User: The target is a tail fiber assembly protein from Chromobacterium.

Target sequence: MEQQITEQLVAGFREAQLRELRQRRDVLLRACDWTQMADVVLTEEQKAAWQTYRKALRDLPETTVNLDKVAWPTAPTPSR

Starting binder: SKEMIKILAKIINTLANIVLTLISIINDLQDEADRAGDEEATEILDEIRDLLYKAKDAIKEAIEAIKKKEEAENQ

Predicted structure:
């Protein structure tokens, strides 16, 4: 069974894109892990905003239709 | 020719792996720069990532061109 050369190239590129997306997603989640600690000093509104952001990040591999145009969510309080 | 398609695909596959690996390295370095509070390093890493994403887009365009060439030669 022969597969066209470009079909393998496209599939490999898509797999590499998805791997990179997950890695960046994990970096962004680690950067805001502090917001999820039980003793963090945040208002309920702030907590909800961070949870929404983190959920959008976690869902990104499933919600991204075009791996060439990933819609990265914006953090409620950007890192300094 | 079929041999030319193989050569082009090998070149672009190698380039794609290099670019995406560099993006992965940049992401890890971003994490380190953020922990150190090094704003200048963070800005430089952001600029490098933007360049690598542009290279990634160009690689995708090249893949489509190679695919189009393969389809034309199979007619």
């Amino acid at each position: 069974m022969e597969q066209q050369i470009t079909e393998q190239l496209v599939a490999g590129f898509r797999e590499a894109q998805l791997r990179e997306l997950r890695q960046r997603r994990d970096v962004l989640l680690r950067a805001c892990d502090w917001t999820q600690m039980a003793d963090v000093v945040l208002t309920e509104e702030q907590k909800a905003a961070w949870q929404t952001y983190r959920k959008a990040l976690r869902d990104l591999p499933e919600t991204t239709v075009n791996l060439d145009k990933v819609a990265w969510p914006t953090a409620p309080t950007p890192s300094r | 020719s079929k041999e030319m398609i193989k050569i082009l695909a090998k070149i672009i596959n190698t380039l794609a792996n290099i670019v995406l690996t560099l993006i992965s390295i940049i992401n890890d370095l971003q994490d380190e720069a953020d922990r150190a509070g090094d704003e200048e390093a963070t800005e430089i890493l952001d600029e490098i990532r933007d360049l690598l994403y542009k290279a990634k887009d160009a690689i995708k365009e090249a893949i489509e061109a190679i695919k189009k060439k393969e389809e034309a030669e199979n007619q």

Reply: Every structure and binding change here is a computational prediction, not an observation.

User: Quick sanity check on p.Ile63Gln in the binder: predicted gain, loss, or wash?

Reply: A predicted loss. Position 63, in the binder's second helix, goes from hydrophobic to polar. Neither version settles into a reliable pose on the target, so contacts cannot explain the drop. The starting binder remains the parent sequence.

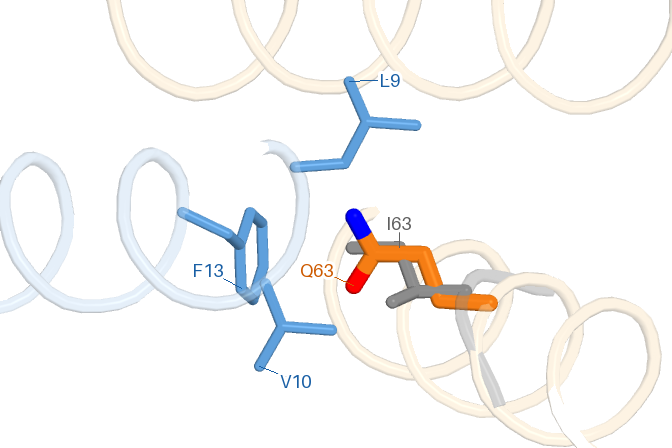
The p.Ile63Gln edit near target Leu9, Val10 and Phe13, with the old side chain gray, the new one orange and target residues blue. Here and below, any dashes link polar atoms that lie close in one sampled model; the text follows the consensus of the predictions, so the two can differ.

User: Does p.Leu20Phe gain or lose predicted affinity compared with the parent sequence?

Reply: It gains a great deal of predicted affinity and becomes the parent sequence. With leucine at this first-helix position, the pose is uncertain. Phenylalanine lies against target Phe13, Ala16, Gln17 and Glu20. Its broad, flat ring probably covers this stretch of target helix well enough to anchor the binder.

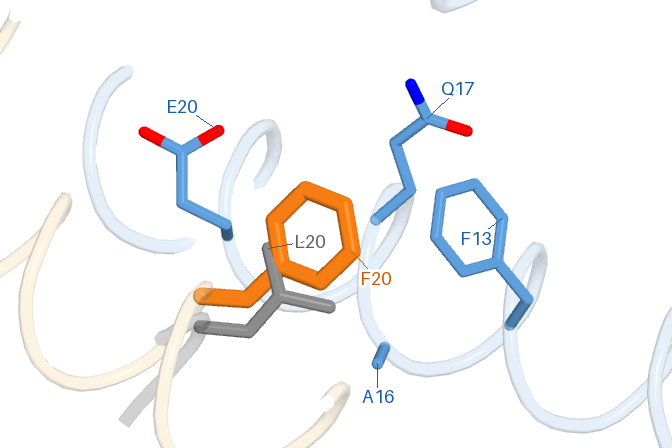
The p.Leu20Phe edit with target Phe13, Ala16, Gln17 and Glu20.

User: Does modelled binding rise after p.Ile44Thr?

Reply: No, it stays flat in the model. Neither isoleucine nor threonine at this second-helix position keeps a consistent contact with the target, which likely explains the indifference. The edit is not kept.

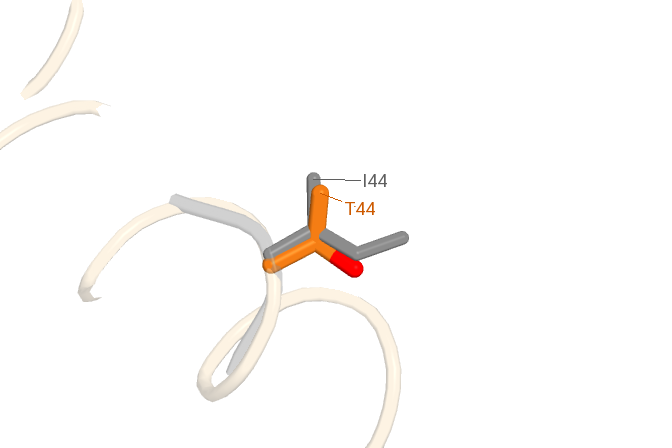
The p.Ile44Thr edit, with no target residue close enough to draw.

User: Is p.Ile66Gln a gain, a loss, or a wash?

Reply: A predicted wash, so the parent sequence stands. In the second helix, Ile66 rests against target Leu9, while glutamine only grazes target Thr6. Binder Asn13 and Ile63 pick up contacts with target Leu9 and Val10, respectively, which may compensate.

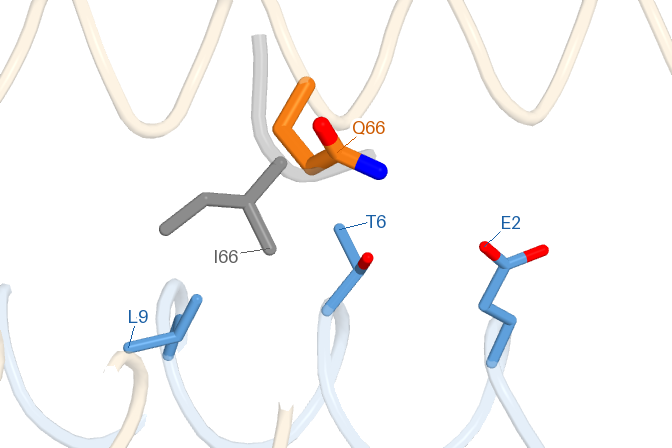
The p.Ile66Gln edit with target Glu2, Thr6 and Leu9.

User: Explain whether p.Asn27Gly gains or loses affinity.

Reply: It loses predicted affinity and is dropped. Asn27, in the first helix, hydrogen-bonds to target Glu20, whereas glycine only brushes target Gln23 and Val27. The pose shifts, and binder Asn17 loses its hydrogen bond to target Arg19, though binder Asp31 gains a salt bridge to target Arg30. The lost bonds and glycine's tendency to loosen helices are plausible causes.

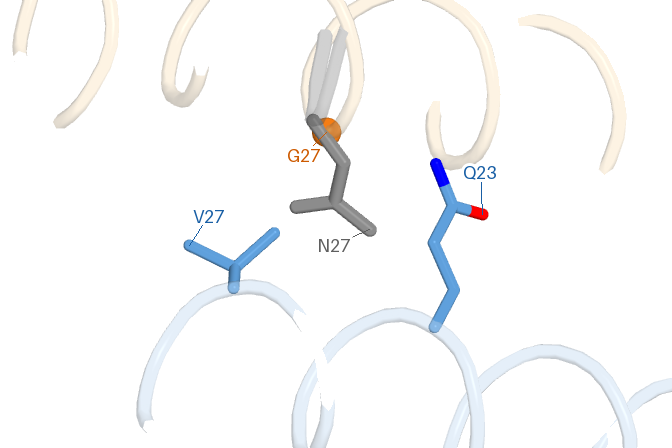
The p.Asn27Gly edit with target Gln23 and Val27, the old binder overlaid on the new pose.

User: Determine whether binding rises after p.Glu70Thr.

Reply: No, predicted binding holds level, and Glu70 stays. Late in the second helix, it touches target Gln4 and hydrogen-bonds to Thr6 and the backbone of Ile5 and Thr6. The shorter threonine gives up those bonds but contacts target Glu2 and Thr6. Such bonds may be worth little because water competes for them.

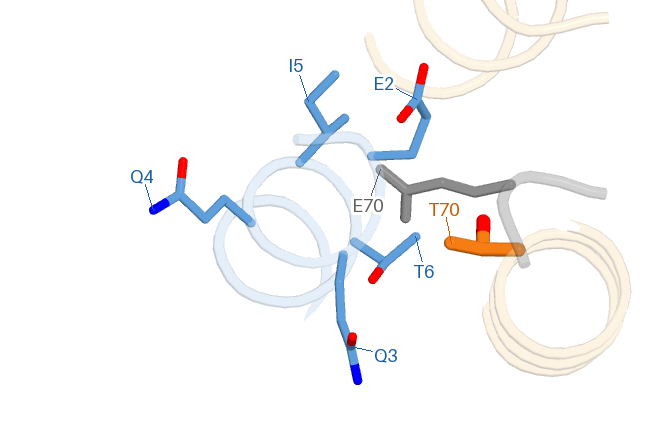
The p.Glu70Thr edit with target Glu2, Gln4, Ile5 and Thr6.

User: Quick check on p.Ile5Tyr: gain, loss, or wash?

Reply: A wash in the model, and it is not kept. Binder Ile5, early in the first helix, sits against the target's own Ile5, which the larger tyrosine only skims. This peripheral contact seems to matter little.

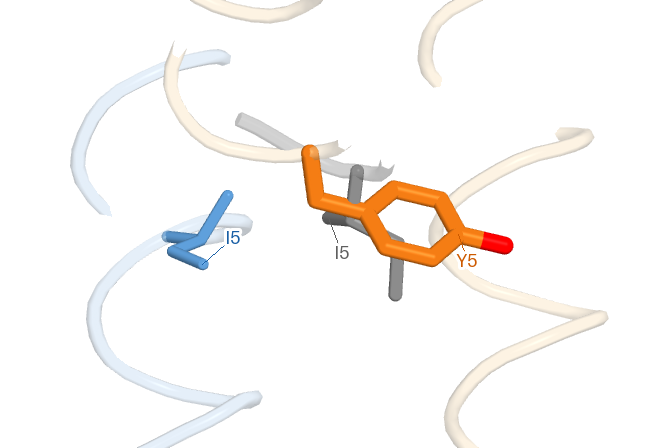
The p.Ile5Tyr edit with target Ile5.

User: Does p.Lys56Glu gain or lose affinity against the parent sequence?

Reply: Neither; predicted affinity is conserved, and Lys56 stays. Both second-helix side chains lean on target Phe13, suggesting that their carbon stems matter more than their charge. Glutamate adds a hydrogen bond to target Gln17. Elsewhere, the binder gains hydrogen bonds to target Gln23 and loses one to Arg19.

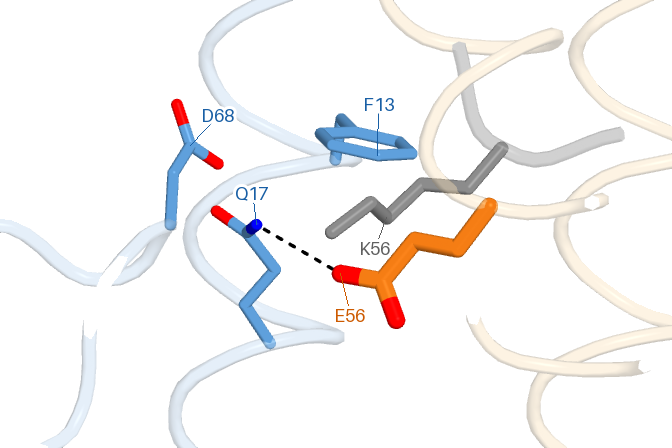
The p.Lys56Glu edit with target Phe13, Gln17 and Asp68.

User: Does binding rise after p.Ala9Gly?

Reply: No, computed binding is about the same. Ala9, in the first helix, meets target Leu9, and removing its methyl group leaves only a faint touch. That small contact appears dispensable. The parent sequence is unchanged.

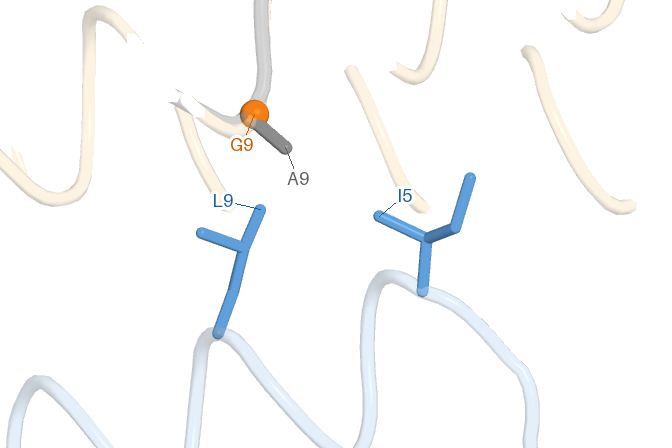
The p.Ala9Gly edit with target Ile5 and Leu9.

User: And p.Ile59Glu: gain, loss, or wash?

Reply: A large predicted loss, so it is discarded. Ile59, in the second helix, presses against target Phe13. With glutamate, the binder no longer has a reliable pose. Burying a charge beside that nonpolar ring probably costs too much.

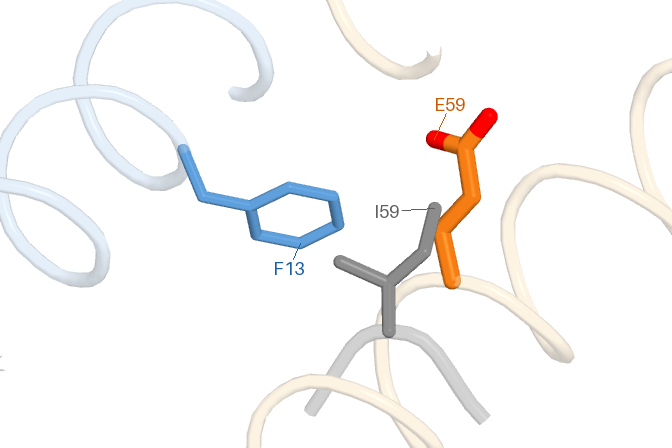
The p.Ile59Glu edit with target Phe13.

User: Explain whether p.Phe20Met gains or loses affinity.

Reply: It loses predicted affinity, and Phe20 stays. Methionine keeps the contacts with target Ala16 and Glu20 but misses Phe13 and Gln17. Binder Lys56 also comes away from target Phe13. Given the earlier result with leucine, hydrophobicity alone seems insufficient here, and the ring's shape likely matters.

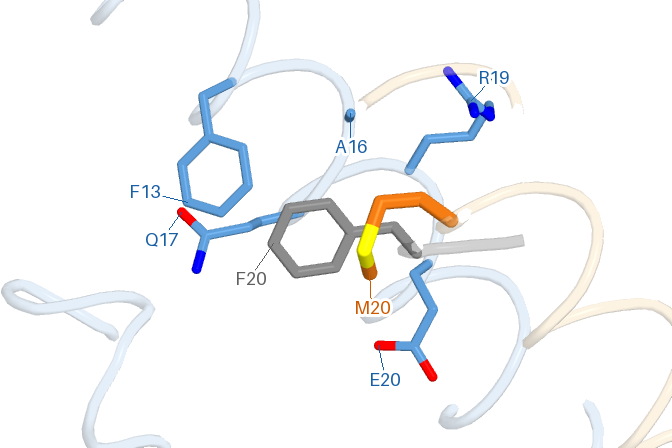
The p.Phe20Met edit with target Phe13, Ala16, Gln17, Arg19 and Glu20.

User: Determine whether binding rises after p.Lys67Phe.

Reply: No, it is predicted to fall, and the edit is dropped. Lys67, in the second helix, contacts target Thr6. Phenylalanine keeps that contact and adds target Val10, so the contacts do not account for the decline.

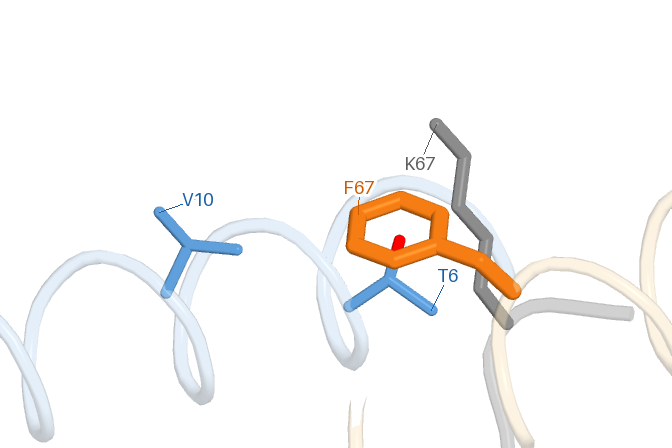
The p.Lys67Phe edit with target Thr6 and Val10.

User: Sanity check on p.Asn13Leu: gain, loss, or wash?

Reply: A predicted gain, and it joins Phe20 in the parent sequence. Asn13, in the first helix, hardly reaches target Leu9 and Gly12, while leucine nestles against both. Glycine has no side chain, so it leaves room beside Leu9 that a nonpolar group probably fills better than an amide.

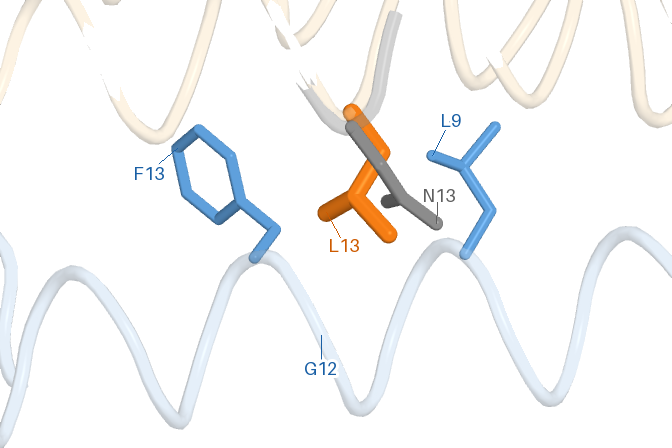
The p.Asn13Leu edit with target Leu9, Gly12 and Phe13.

User: Does p.Ile23Met gain or lose affinity?

Reply: It gains predicted affinity and enters the parent sequence. Both residues lie against target Glu20 from the first helix. The difference appears nearby, where binder Ser24 and Asn27 form new hydrogen bonds with target Gln23. Removing isoleucine's branch next to the backbone may let the helices settle together more comfortably.

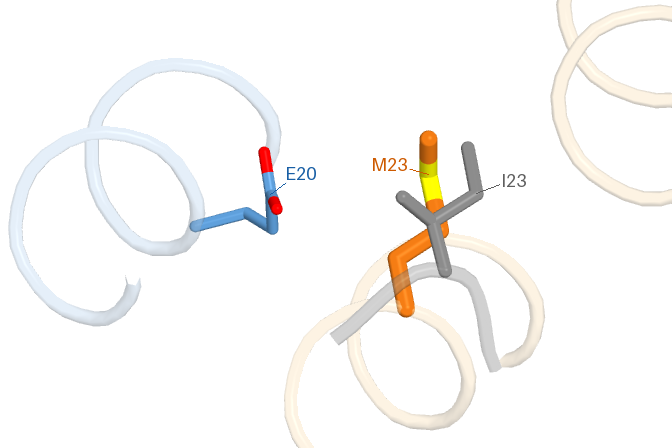
The p.Ile23Met edit with target Glu20.

User: Does binding rise after p.Met23Phe?

Reply: No, it stays flat in the prediction, so Met23 remains. Phenylalanine also rests on target Glu20, although binder Lys56 and Lys60 lose their contacts with Asp68, in a target loop. Like methionine, it is longer than isoleucine and lacks that early branch, which may be what this position prefers.

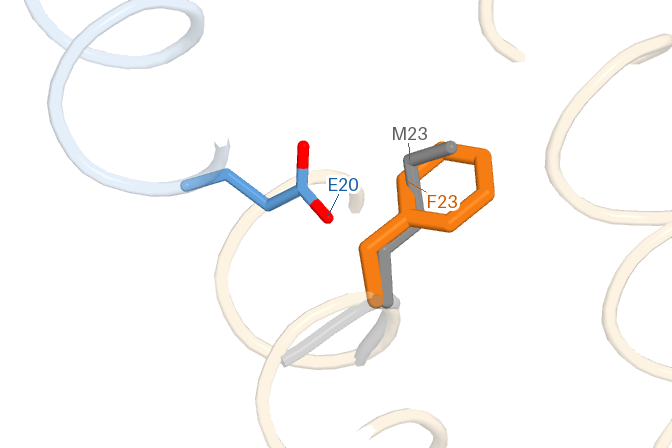
The p.Met23Phe edit with target Glu20.

User: Is p.Asp31Arg a gain, a loss, or a wash?

Reply: A computed wash, and it is not carried forward. Asp31, in the first helix, touches target Val27. Arginine does too, and extends to target Ala31. Neither forms a salt bridge here, which may be why reversing the charge matters so little.

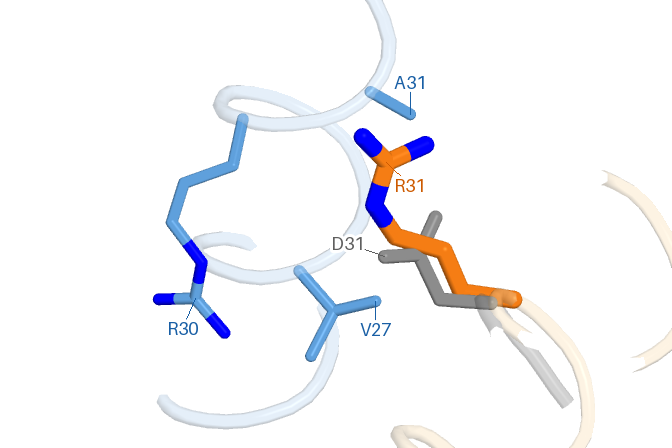
The p.Asp31Arg edit with target Val27, Arg30 and Ala31.

User: Does p.Ile66Gln gain or lose affinity in the current parent sequence?

Reply: Neither; modelled affinity is again conserved, and Ile66 stays. This time isoleucine contacts target Thr6 and glutamine contacts target Leu9. The changing partners suggest a loosely fitted position that tolerates a polar side chain.

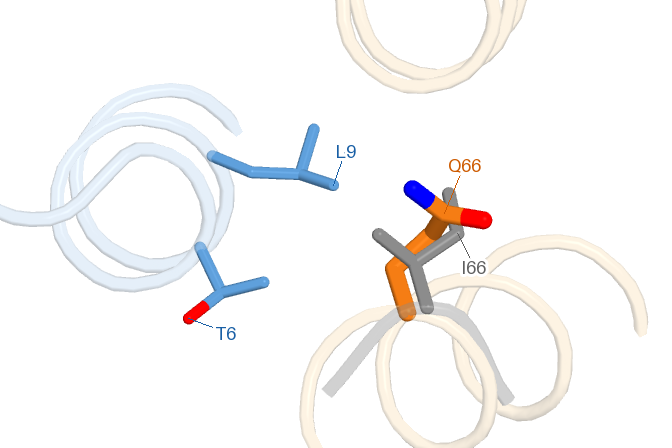
The p.Ile66Gln edit with target Thr6 and Leu9.

User: Determine whether binding rises after p.Ile59Lys.

Reply: No, predicted binding falls sharply, and the edit is rejected. Isoleucine's contact with target Phe13 gives way to an uncertain pose, just as with glutamate. Since both charges are so damaging, the position probably needs a nonpolar side chain.

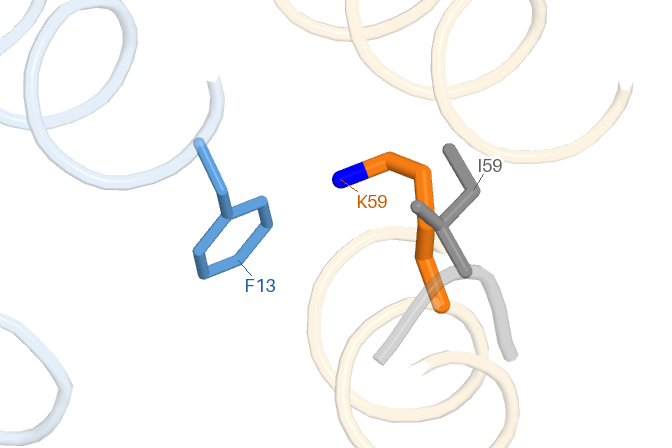
The p.Ile59Lys edit with target Phe13.

User: Quick check on p.Phe20Tyr: gain, loss, or wash?

Reply: A predicted wash, so Phe20 is retained. Tyrosine preserves the contacts with target Phe13, Ala16, Gln17 and Glu20 and adds a hydrogen bond to Gln17, while binder Lys56 loses its salt bridge to target Asp68. The shared aromatic ring seems to be what counts.

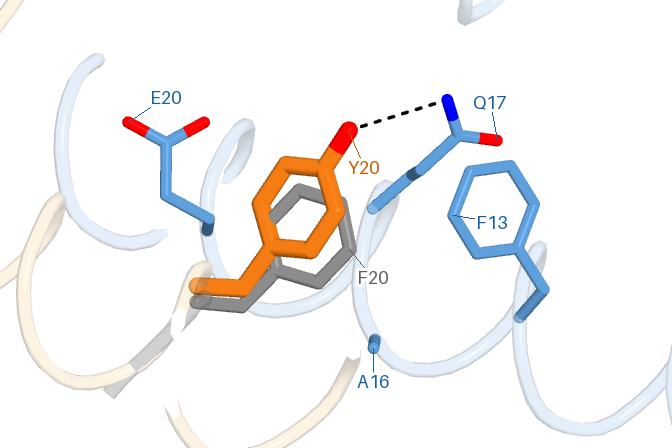
The p.Phe20Tyr edit with target Phe13, Ala16, Gln17 and Glu20.

User: Which design comes out best overall?

Reply: The one carrying p.Leu20Phe, p.Asn13Leu and p.Ile23Met. It has a confidently modelled interface and is predicted to bind far better than the starting binder.

Final binder: SKEMIKILAKIILTLANIVFTLMSIINDLQDEADRAGDEEATEILDEIRDLLYKAKDAIKEAIEAIKKKEEAENQ

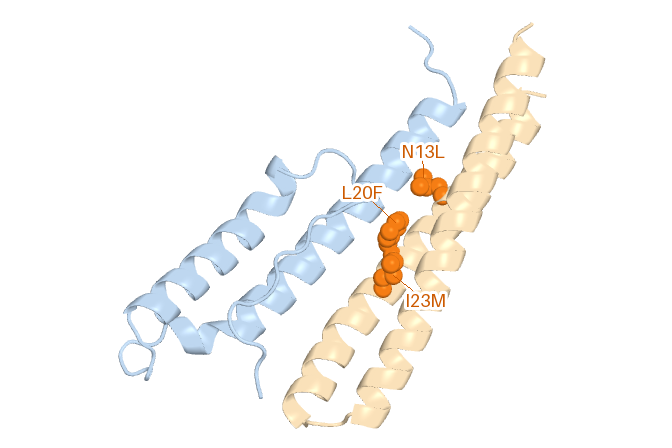
The final complex, with the target pale blue, the binder pale orange and the side chains that differ from the start as orange spheres.

User: What does this target want from a binder?

Reply: The predictions favor nonpolar cover for the target helix around Leu9 and Phe13. On the binder, that means an aromatic ring at position 20, either phenylalanine or tyrosine, and isoleucine at 59, both against target Phe13. Leucine at 13 adds cover over target Leu9 and Gly12.

Farther along, they favor methionine or phenylalanine at binder position 23, against target Glu20, and asparagine at 27, hydrogen-bonding to target Glu20 and Gln23. Binder positions 5, 9, 31, 44, 56, 66 and 70 tolerate the substitutions tried, without a predicted benefit.

Above all, the predictions argue against either charge at binder position 59. They also disfavor leucine or methionine at 20, glycine at 27 and, for less clear reasons, phenylalanine at 67 and glutamine at 63, the latter tried only in the starting binder.